The nanobody in this story covered a mostly helical patch on a LuxR-type helix-turn-helix domain from Actinomycetota. Leucine, isoleucine and phenylalanine side chains gave the patch a greasy middle, with a short loop running alongside and charged residues, including arginines and a lysine, around the rim.

Target sequence: MLERGVPHPTSSQRQQEIRKAFDALTPRQREICALISEGLINEEIANQLTVEPASVKRAVTRILATLGLRNRTQIAIGWFKAGM

Starting nanobody: QVQLQESGGGLVQPGGSLRLSCAASGLTDRIKAMGWFRQAPGKEREFVAMIIILFEIADYADSVKGRFTISRDNGKNTVYLQMDSLKPEDTAVYYCAAGLRPSTGYGDEDPYDSWGQGTQVTVSS

Computed backbone of the complex, before any changes:
């Protein structure tokens, strides 16, 4: 587990770091991440949040850029790794 | 300012394995992603693999999925490329790259800020 006197982050510590990245998003952006992780497409998210699909698309683009992720599948993976 | 040093290249028979290493030094705390690219003679440099440091999410070119694995050493700023089931088509100079900002484009060369000098991998019968 530990390597050569340099502590390896525990799964709990890494999970908390990932949570911090998601916590830096706006509350609306975090809602969108959660819905993406549940498998909803942009139109379904828009309907549930009572916004236009274009607004969801723009939000997803900004979320990806902020987190440094390549696609929405990686948002879902990151959300799972955060223990949400 | 990040400096990258690749190692582990060499000559190997088809079906063989090699492990490449890329050691990063300098402002390594700012590294957000690390990747491997390769360039065969007469061809454009192409993406091989990358890892997003925070999330530990890896991605691969279709041509190497299932055969190559990117990983990292948490005690050092070193990433590895384990290359199994090597084919003659994998012959290339392999380059390590590091990106210092969040980006959606780490499957392409553009967002990487620092590059290594390259290490030759030759797969020949």
């Amino acid at each position: 587990m530990l390597e050569r006197g340099v502590p390896h982050p525990t799964s709990s510590q890494r999970q908390q770091e990932i949570r911090k990245a998601f916590d830096a998003l706006t509350p609306r952006q975090r809602e969108i991440c959660a819905l993406i992780s549940e498998g909803l497409i942009n139109e379904e998210i828009a309907n549930q949040l009572t916004v236009e699909p274009a607004s969801v698309k723009r939000a997803v683009t900004r979320i990806l850029a902020t987190l440094g992720l390549r696609n929405r599948t990686q948002i879902a993976i990151g959300w799972f790794k955060a223990g949400m | 300012q990040v400096q990258l040093q690749e190692s582990g290249g060499g000559l190997v028979q088809p079906g063989g394995s090699l492990r490449l290493s890329c050691a990063a030094s300098g402002l390594t705390d700012r590294i957000k992603a690390m990747g491997w690219f390769r360039q065969a003679p007469g061809k454009e440099r192409e993406f091989v693999a990358m890892i997003i440091i925070l999330f530990e999410i890896a991605d691969y070119a279709d041509s190497v999925k299932g055969r190559f694995t990117i990983s990292r050493d948490n005690g050092k700023n070193t990433v590895y490329l384990q290359m199994d089931s090597l084919k003659p088509e994998d012959t290339a100079v392999y380059y390590c790259a590091a990106g210092l900002r969040p980006s959606t484009g780490y499957g392409d060369e553009d967002p990487y800020d620092s590059w290594g000098q390259g290490t030759q991998v030759t797969v020949s019968s």

Residues are numbered sequentially along each chain, with no antibody scheme. All structures and binding effects here were computed, not measured, and the predictions may be mistaken.

At the start, the binder's CDR2 loop made most of the contacts. Its Leu54 lay against the target's Glu17 and Ile18, and its Phe55 nestled among the target's Ile18, Phe22, Leu67, Leu69 and Gly78. The binder's Glu56 and Asp59 formed salt bridges with the target's Arg14 and Arg70, respectively, while Thr104 in CDR3 rested on the target's Leu64. This design served as the current lead, and each candidate was built from and compared with whichever design then held that role.

The first candidate, I52M+L54V+F55Y, was evaluated for its effect on binding, and the prediction was strongly unfavorable. Before the change, the binder's Ile52 had leaned on the target's Leu69, beside the hydrophobic contacts of Leu54 and Phe55. Afterward, no reliable bound structure emerged. A shortened side chain at 54 or a hydroxyl pushed into the greasy site at 55 could have been responsible, but the mutations could not be judged separately.

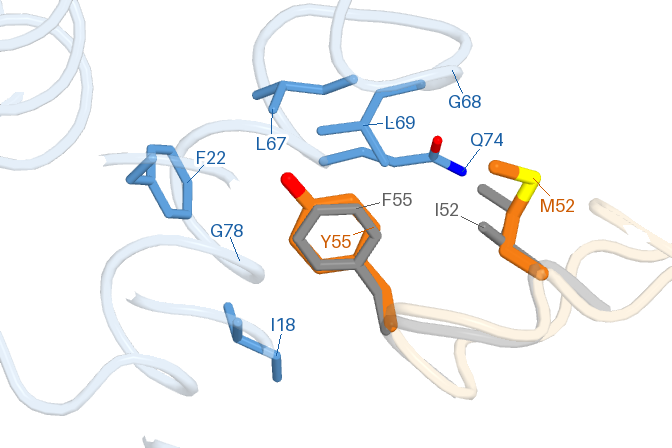
F55Y and I52M overlaid on the earlier pose near the target's Ile18, Phe22, Leu67 and Leu69, with old side chains in gray, new ones in orange and target residues in blue. In every panel, a dashed line is a polar contact in that particular model; the text counts only contacts that most of the models share.

For E56Y+S103G+G107S, the predicted result was a large setback. Tyrosine at 56 still lay against the target's Arg14 but had no charge to pair with it. Gly103 only grazed the target's loop, and Ser107 made no lasting contact. The binder shifted, bringing its Pro102 onto the target's Ala65 while losing the Asp59 salt bridge and the hydrogen bond between Phe55's backbone and the target's Lys81. Giving up both charge pairs probably contributed.

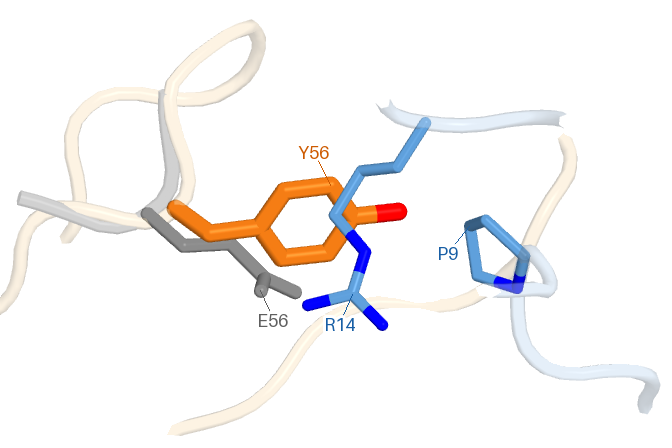
E56Y beside the target's Pro9 and Arg14.

If I53S were made, the prediction went, the binder would bind much worse. Isoleucine and serine alike only brushed the target's Arg14. Elsewhere, the binder's Ile57 gained contact with the target's Lys81, but Phe55 lost its hydrogen bond and Thr104 left the target's Leu64. With so little direct contact, Ile53 may have mattered for holding CDR2 in shape.

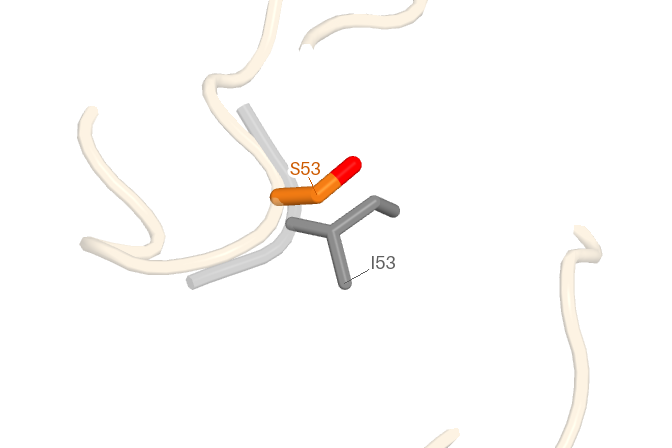
I53S, with no target residue near enough to draw.

I52S versus the current lead came out as a predicted tie, and the lead was kept. The small serine gave up most of isoleucine's contact with the target's Leu69, and the binder settled differently. Its Phe47 met the target's Arg70, Ile57 met Lys81, and Asp59 hydrogen-bonded to Asn71. These gains may have offset the losses, which again included the Phe55 hydrogen bond and the Thr104 contact. Evidently those losses alone did not dictate an outcome.

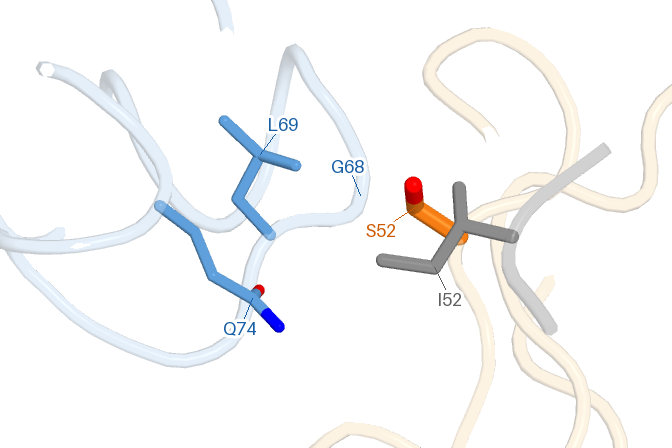
I52S near the target's Gly68, Leu69 and Gln74.

One would expect the T104Y variant to bind more weakly than the current lead. Threonine had fitted against the target's Leu64, whereas tyrosine merely skimmed Leu69, and the binder's Phe55 lost its hydrogen bond. The aromatic ring seemed too large for the spot that threonine had filled.

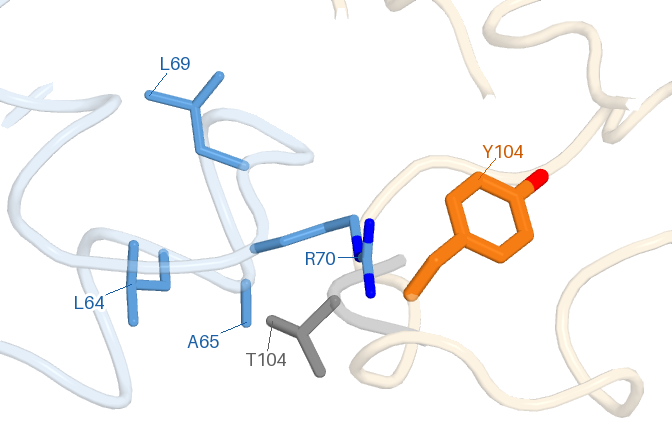
T104Y near the target's Leu64, Ala65, Leu69 and Arg70.

With I53V+E56Q+D59N, the binder was expected to bind less tightly. Val53 gained a backbone hydrogen bond to the target's Arg14. Gln56 hydrogen-bonded to the same arginine, while Asn59 lay against the target's Arg70 and hydrogen-bonded to Gln74. The binder's Gly105 and Tyr106 also reached Arg70. Yet both salt bridges were gone, suggesting that neutral amides were poor substitutes for acids opposite these arginines.

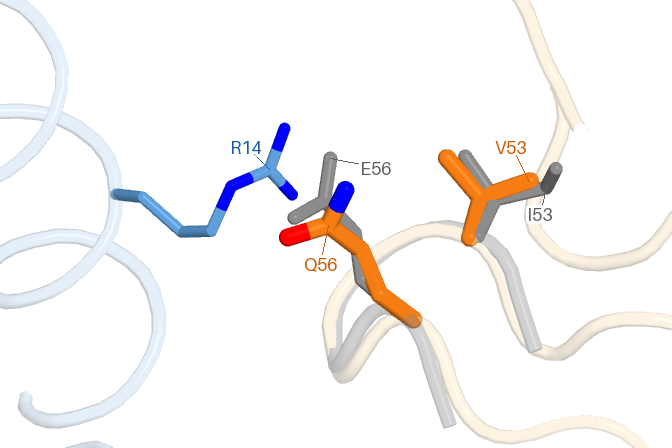
E56Q and I53V beside the target's Arg14.

L54S drew a strongly unfavorable prediction. Leucine had covered the target's Glu17 and Ile18 while its backbone hydrogen-bonded to Arg14, and with serine the complex could no longer be modelled convincingly. Serine offers the same backbone groups, so the likely loss was the hydrophobic side chain.

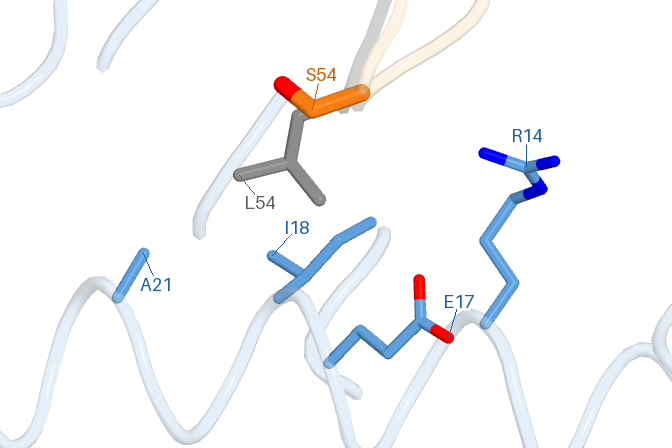
L54S overlaid on the earlier pose, with the target's Arg14, Glu17, Ile18 and Ala21.

The forecast for L54Y was a major setback. Here too, leucine's contacts along the target's helix gave way to an uncertain placement of the binder. Serine had been smaller and tyrosine was larger, so this site appeared to need a nonpolar side chain of about leucine's size and shape.

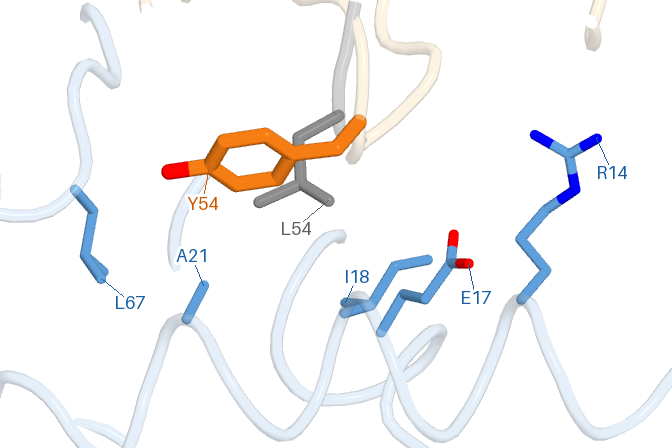
L54Y among the target's Arg14, Glu17, Ile18, Ala21 and Leu67.

Making F55L+I57L+T104S was predicted to worsen binding. Leu55 kept the target's Ile18, Leu69 and Gly78 and added Gln74, but no longer reached Phe22 or Leu67 or bonded to Lys81. Leu57 held the target's Gln74 and let go of Ile77, while Ser104 only brushed Leu64. The pose moved, and new contacts, including a hydrogen bond from the binder's Lys32 to the backbone of the target's Thr66, did not make up the difference. Poorer filling of the hydrophobic site was plausible, though no single mutation could be blamed.

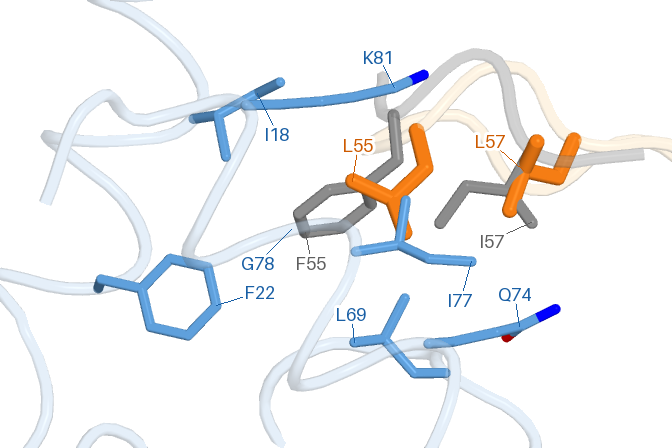
F55L and I57L near the target's Ile18, Phe22, Leu69, Gln74 and Ile77.

Between D110G and the current lead, the predicted advantage went to the variant, which became the new lead. Neither aspartate nor glycine at this CDR3 position made steady contact with the target, so the contacts did not explain the gain. Removing a charge or freeing the backbone may have helped the loop settle.

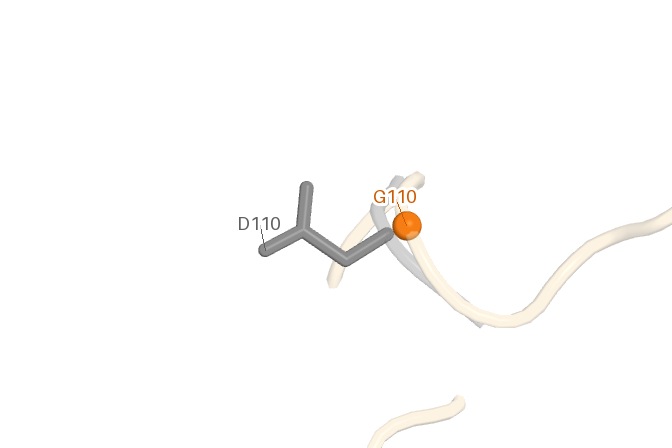
D110G, with no target residue close enough to show.

Compared with this lead, the E56Q variant was expected to bind more weakly. Glutamine still lay against the target's Arg14, but a hydrogen bond replaced the salt bridge. Because the two side chains are nearly the same size, this was good evidence that the negative charge itself mattered.

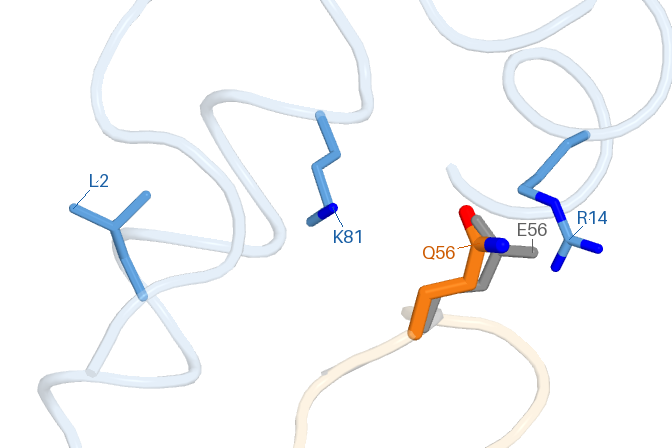
E56Q with the target's Leu2, Arg14 and Lys81.

With S103R+T104R+G107N, looser binding was predicted. Arg103 grazed the target's Gly68 and Leu69, much as serine had. In the current lead, Thr104 touched the target's Leu64 and Ala65; arginine kept Leu64, dropped Ala65 and hydrogen-bonded to the backbone of Arg70. Asn107 also came to rest on Arg70. Placing positive charges so near that target arginine may have outweighed the new contacts.

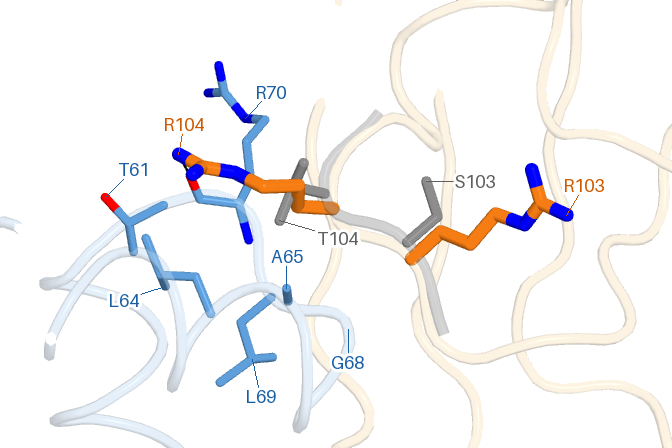
T104R and S103R near the target's Leu64, Ala65, Gly68, Leu69 and Arg70.

The computed call on P102Y was unfavorable. Proline had hovered over the target's stretch from Ala65 to Gly68, and tyrosine pressed more firmly on Leu67 and Gly68. More contact did not help, perhaps because proline's ring had been restraining the CDR3 backbone.

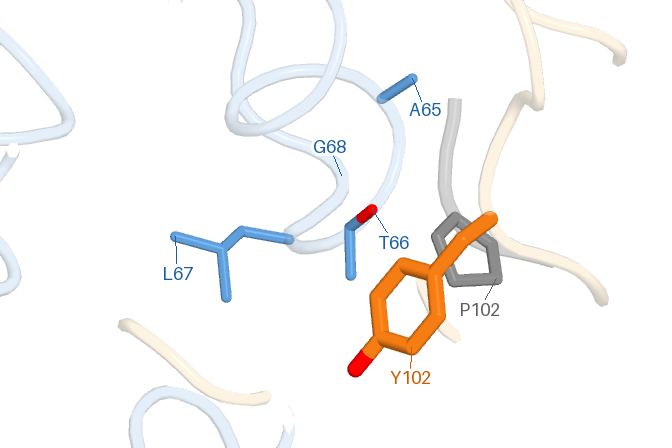
P102Y along the target's Ala65, Thr66, Leu67 and Gly68.

G107L amounted to a predicted improvement and joined D110G in the current lead. Glycine had scarcely reached the target's Arg70, whereas leucine lay against it. An arginine has a nonpolar stalk beneath its charged tip, and covering that stalk may have more than repaid the contact lost between the binder's Thr104 and the target's Ala65.

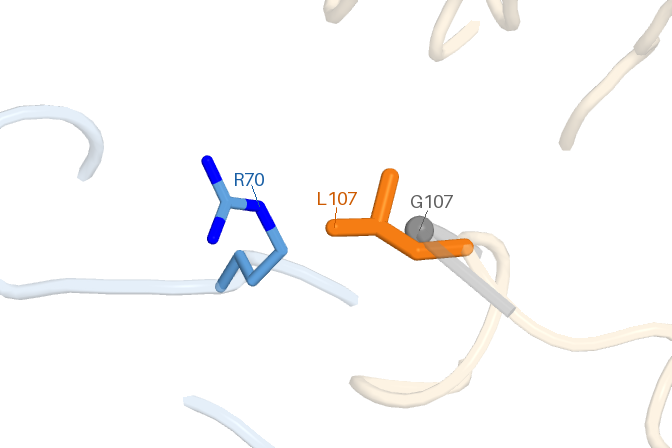
G107L beside the target's Arg70.

If R101E+T104P+G105R were added, the binder was predicted to bind better, and all three mutations were carried forward. Positions 101 and 105 had no steady target contact before or after. Pro104 kept threonine's contact with the target's Leu64 and regained Ala65. A compact, rigid ring could suit that surface, but the gain belonged to the set, and the charge changes may have contributed.

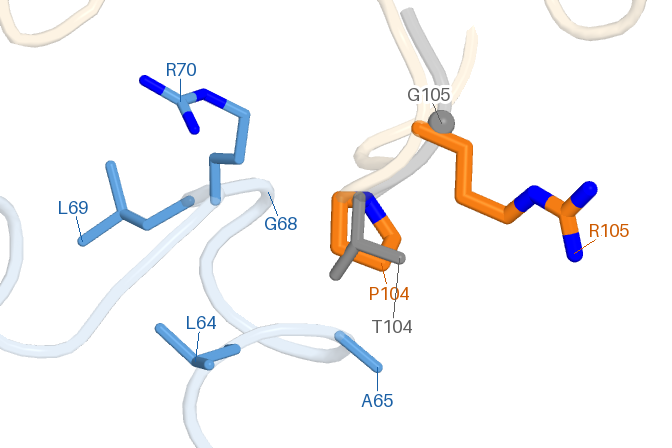
T104P and G105R near the target's Leu64, Ala65, Gly68, Leu69 and Arg70.

S103G against the current lead gave a large predicted advantage to the lead. Serine and glycine both lightly touched the target's Ala65, Gly68 and Leu69, so the contacts offered no explanation. Glycine may have made CDR3 too flexible. The result also raised the possibility that S103G had contributed to the earlier setback with E56Y+S103G+G107S.

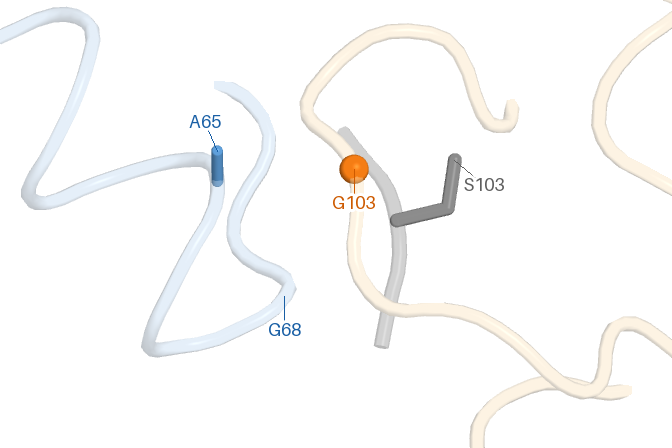
S103G near the target's Ala65 and Gly68.

One would expect P104G to weaken binding. Proline had sat on the target's Leu64 and Ala65, while glycine left both and only skimmed Leu69 and Arg70. Taken with the earlier tyrosine result, this suggested that position 104 needed enough side chain to cover the spot, but not much more.

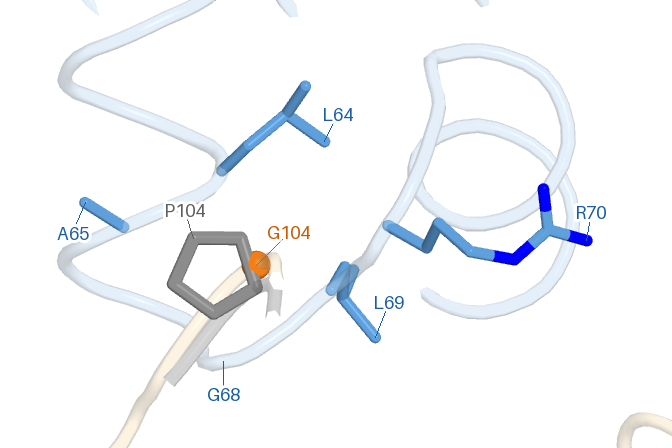
P104G with the target's Leu64, Ala65, Gly68, Leu69 and Arg70.

With D59V+S103Y+L107Q, the binder was expected to bind far less tightly. Val59 could make neither aspartate's salt bridge to the target's Arg70 nor the hydrogen bond to Gln74 that it had in the current lead, and Gln107 lost leucine's hold on Arg70. The binder's Tyr103 and Tyr106 met that arginine instead, while Phe55 lost its hydrogen bond and Pro104 left the target's Ala65. The tyrosines apparently could not replace an acid and a leucine, although the individual costs remained unknown.

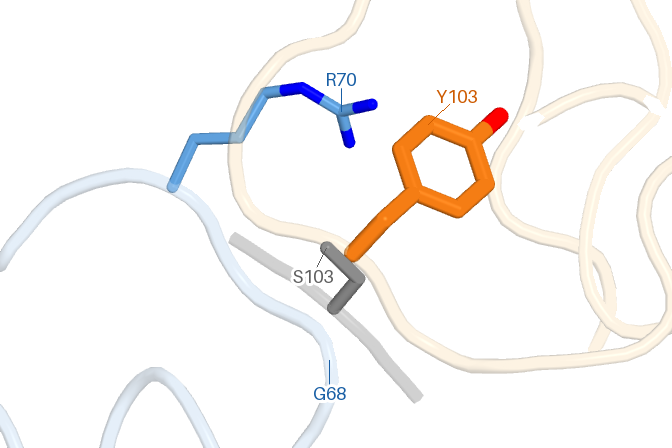
S103Y beside the target's Gly68 and Arg70.

The best design overall carried R101E+T104P+G105R+G107L+D110G. It was predicted to bind far better than the starting nanobody, with a confidently modelled interface. Every retained mutation lay in CDR3.

Final nanobody: QVQLQESGGGLVQPGGSLRLSCAASGLTDRIKAMGWFRQAPGKEREFVAMIIILFEIADYADSVKGRFTISRDNGKNTVYLQMDSLKPEDTAVYYCAAGLEPSPRYLDEGPYDSWGQGTQVTVSS

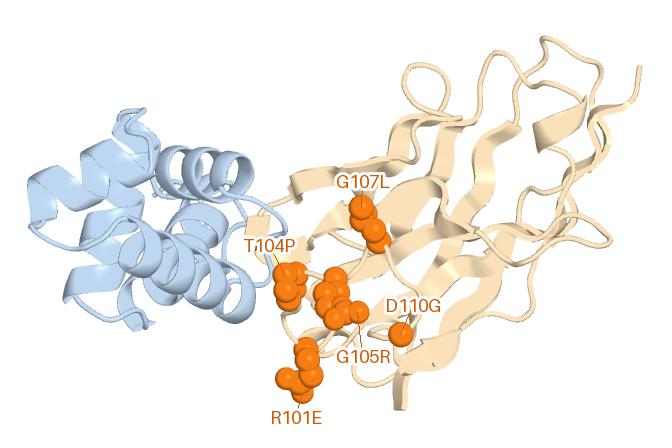
The final complex, with the target in pale blue, the binder in pale orange and the side chains changed from the start as orange spheres.

For this target, the predictions favored a hydrophobic CDR2 core flanked by acids. That meant leucine at binder position 54 against the target's Glu17 and Ile18, and isoleucine at 53, probably as support. Phe55 filled the site around the target's Phe22 and Leu67, and Ile57 covered Gln74 and Ile77, though both were only ever changed alongside other residues. Position 52 tolerated serine. A negative charge was favored at 56, facing the target's Arg14, and probably at 59, facing Arg70.

In CDR3, the predictions favored proline at 102, serine at 103, a compact residue such as proline at 104 over the target's Leu64 and Ala65, leucine at 107 against Arg70, and glycine at 110. They argued against neutralizing the interface acids, putting serine at 53, resizing Leu54, placing tyrosine at 102 or 104, and introducing glycine at 103 or 104. Extra contacts alone were no guarantee of better predicted binding, particularly when they came at the cost of a salt bridge.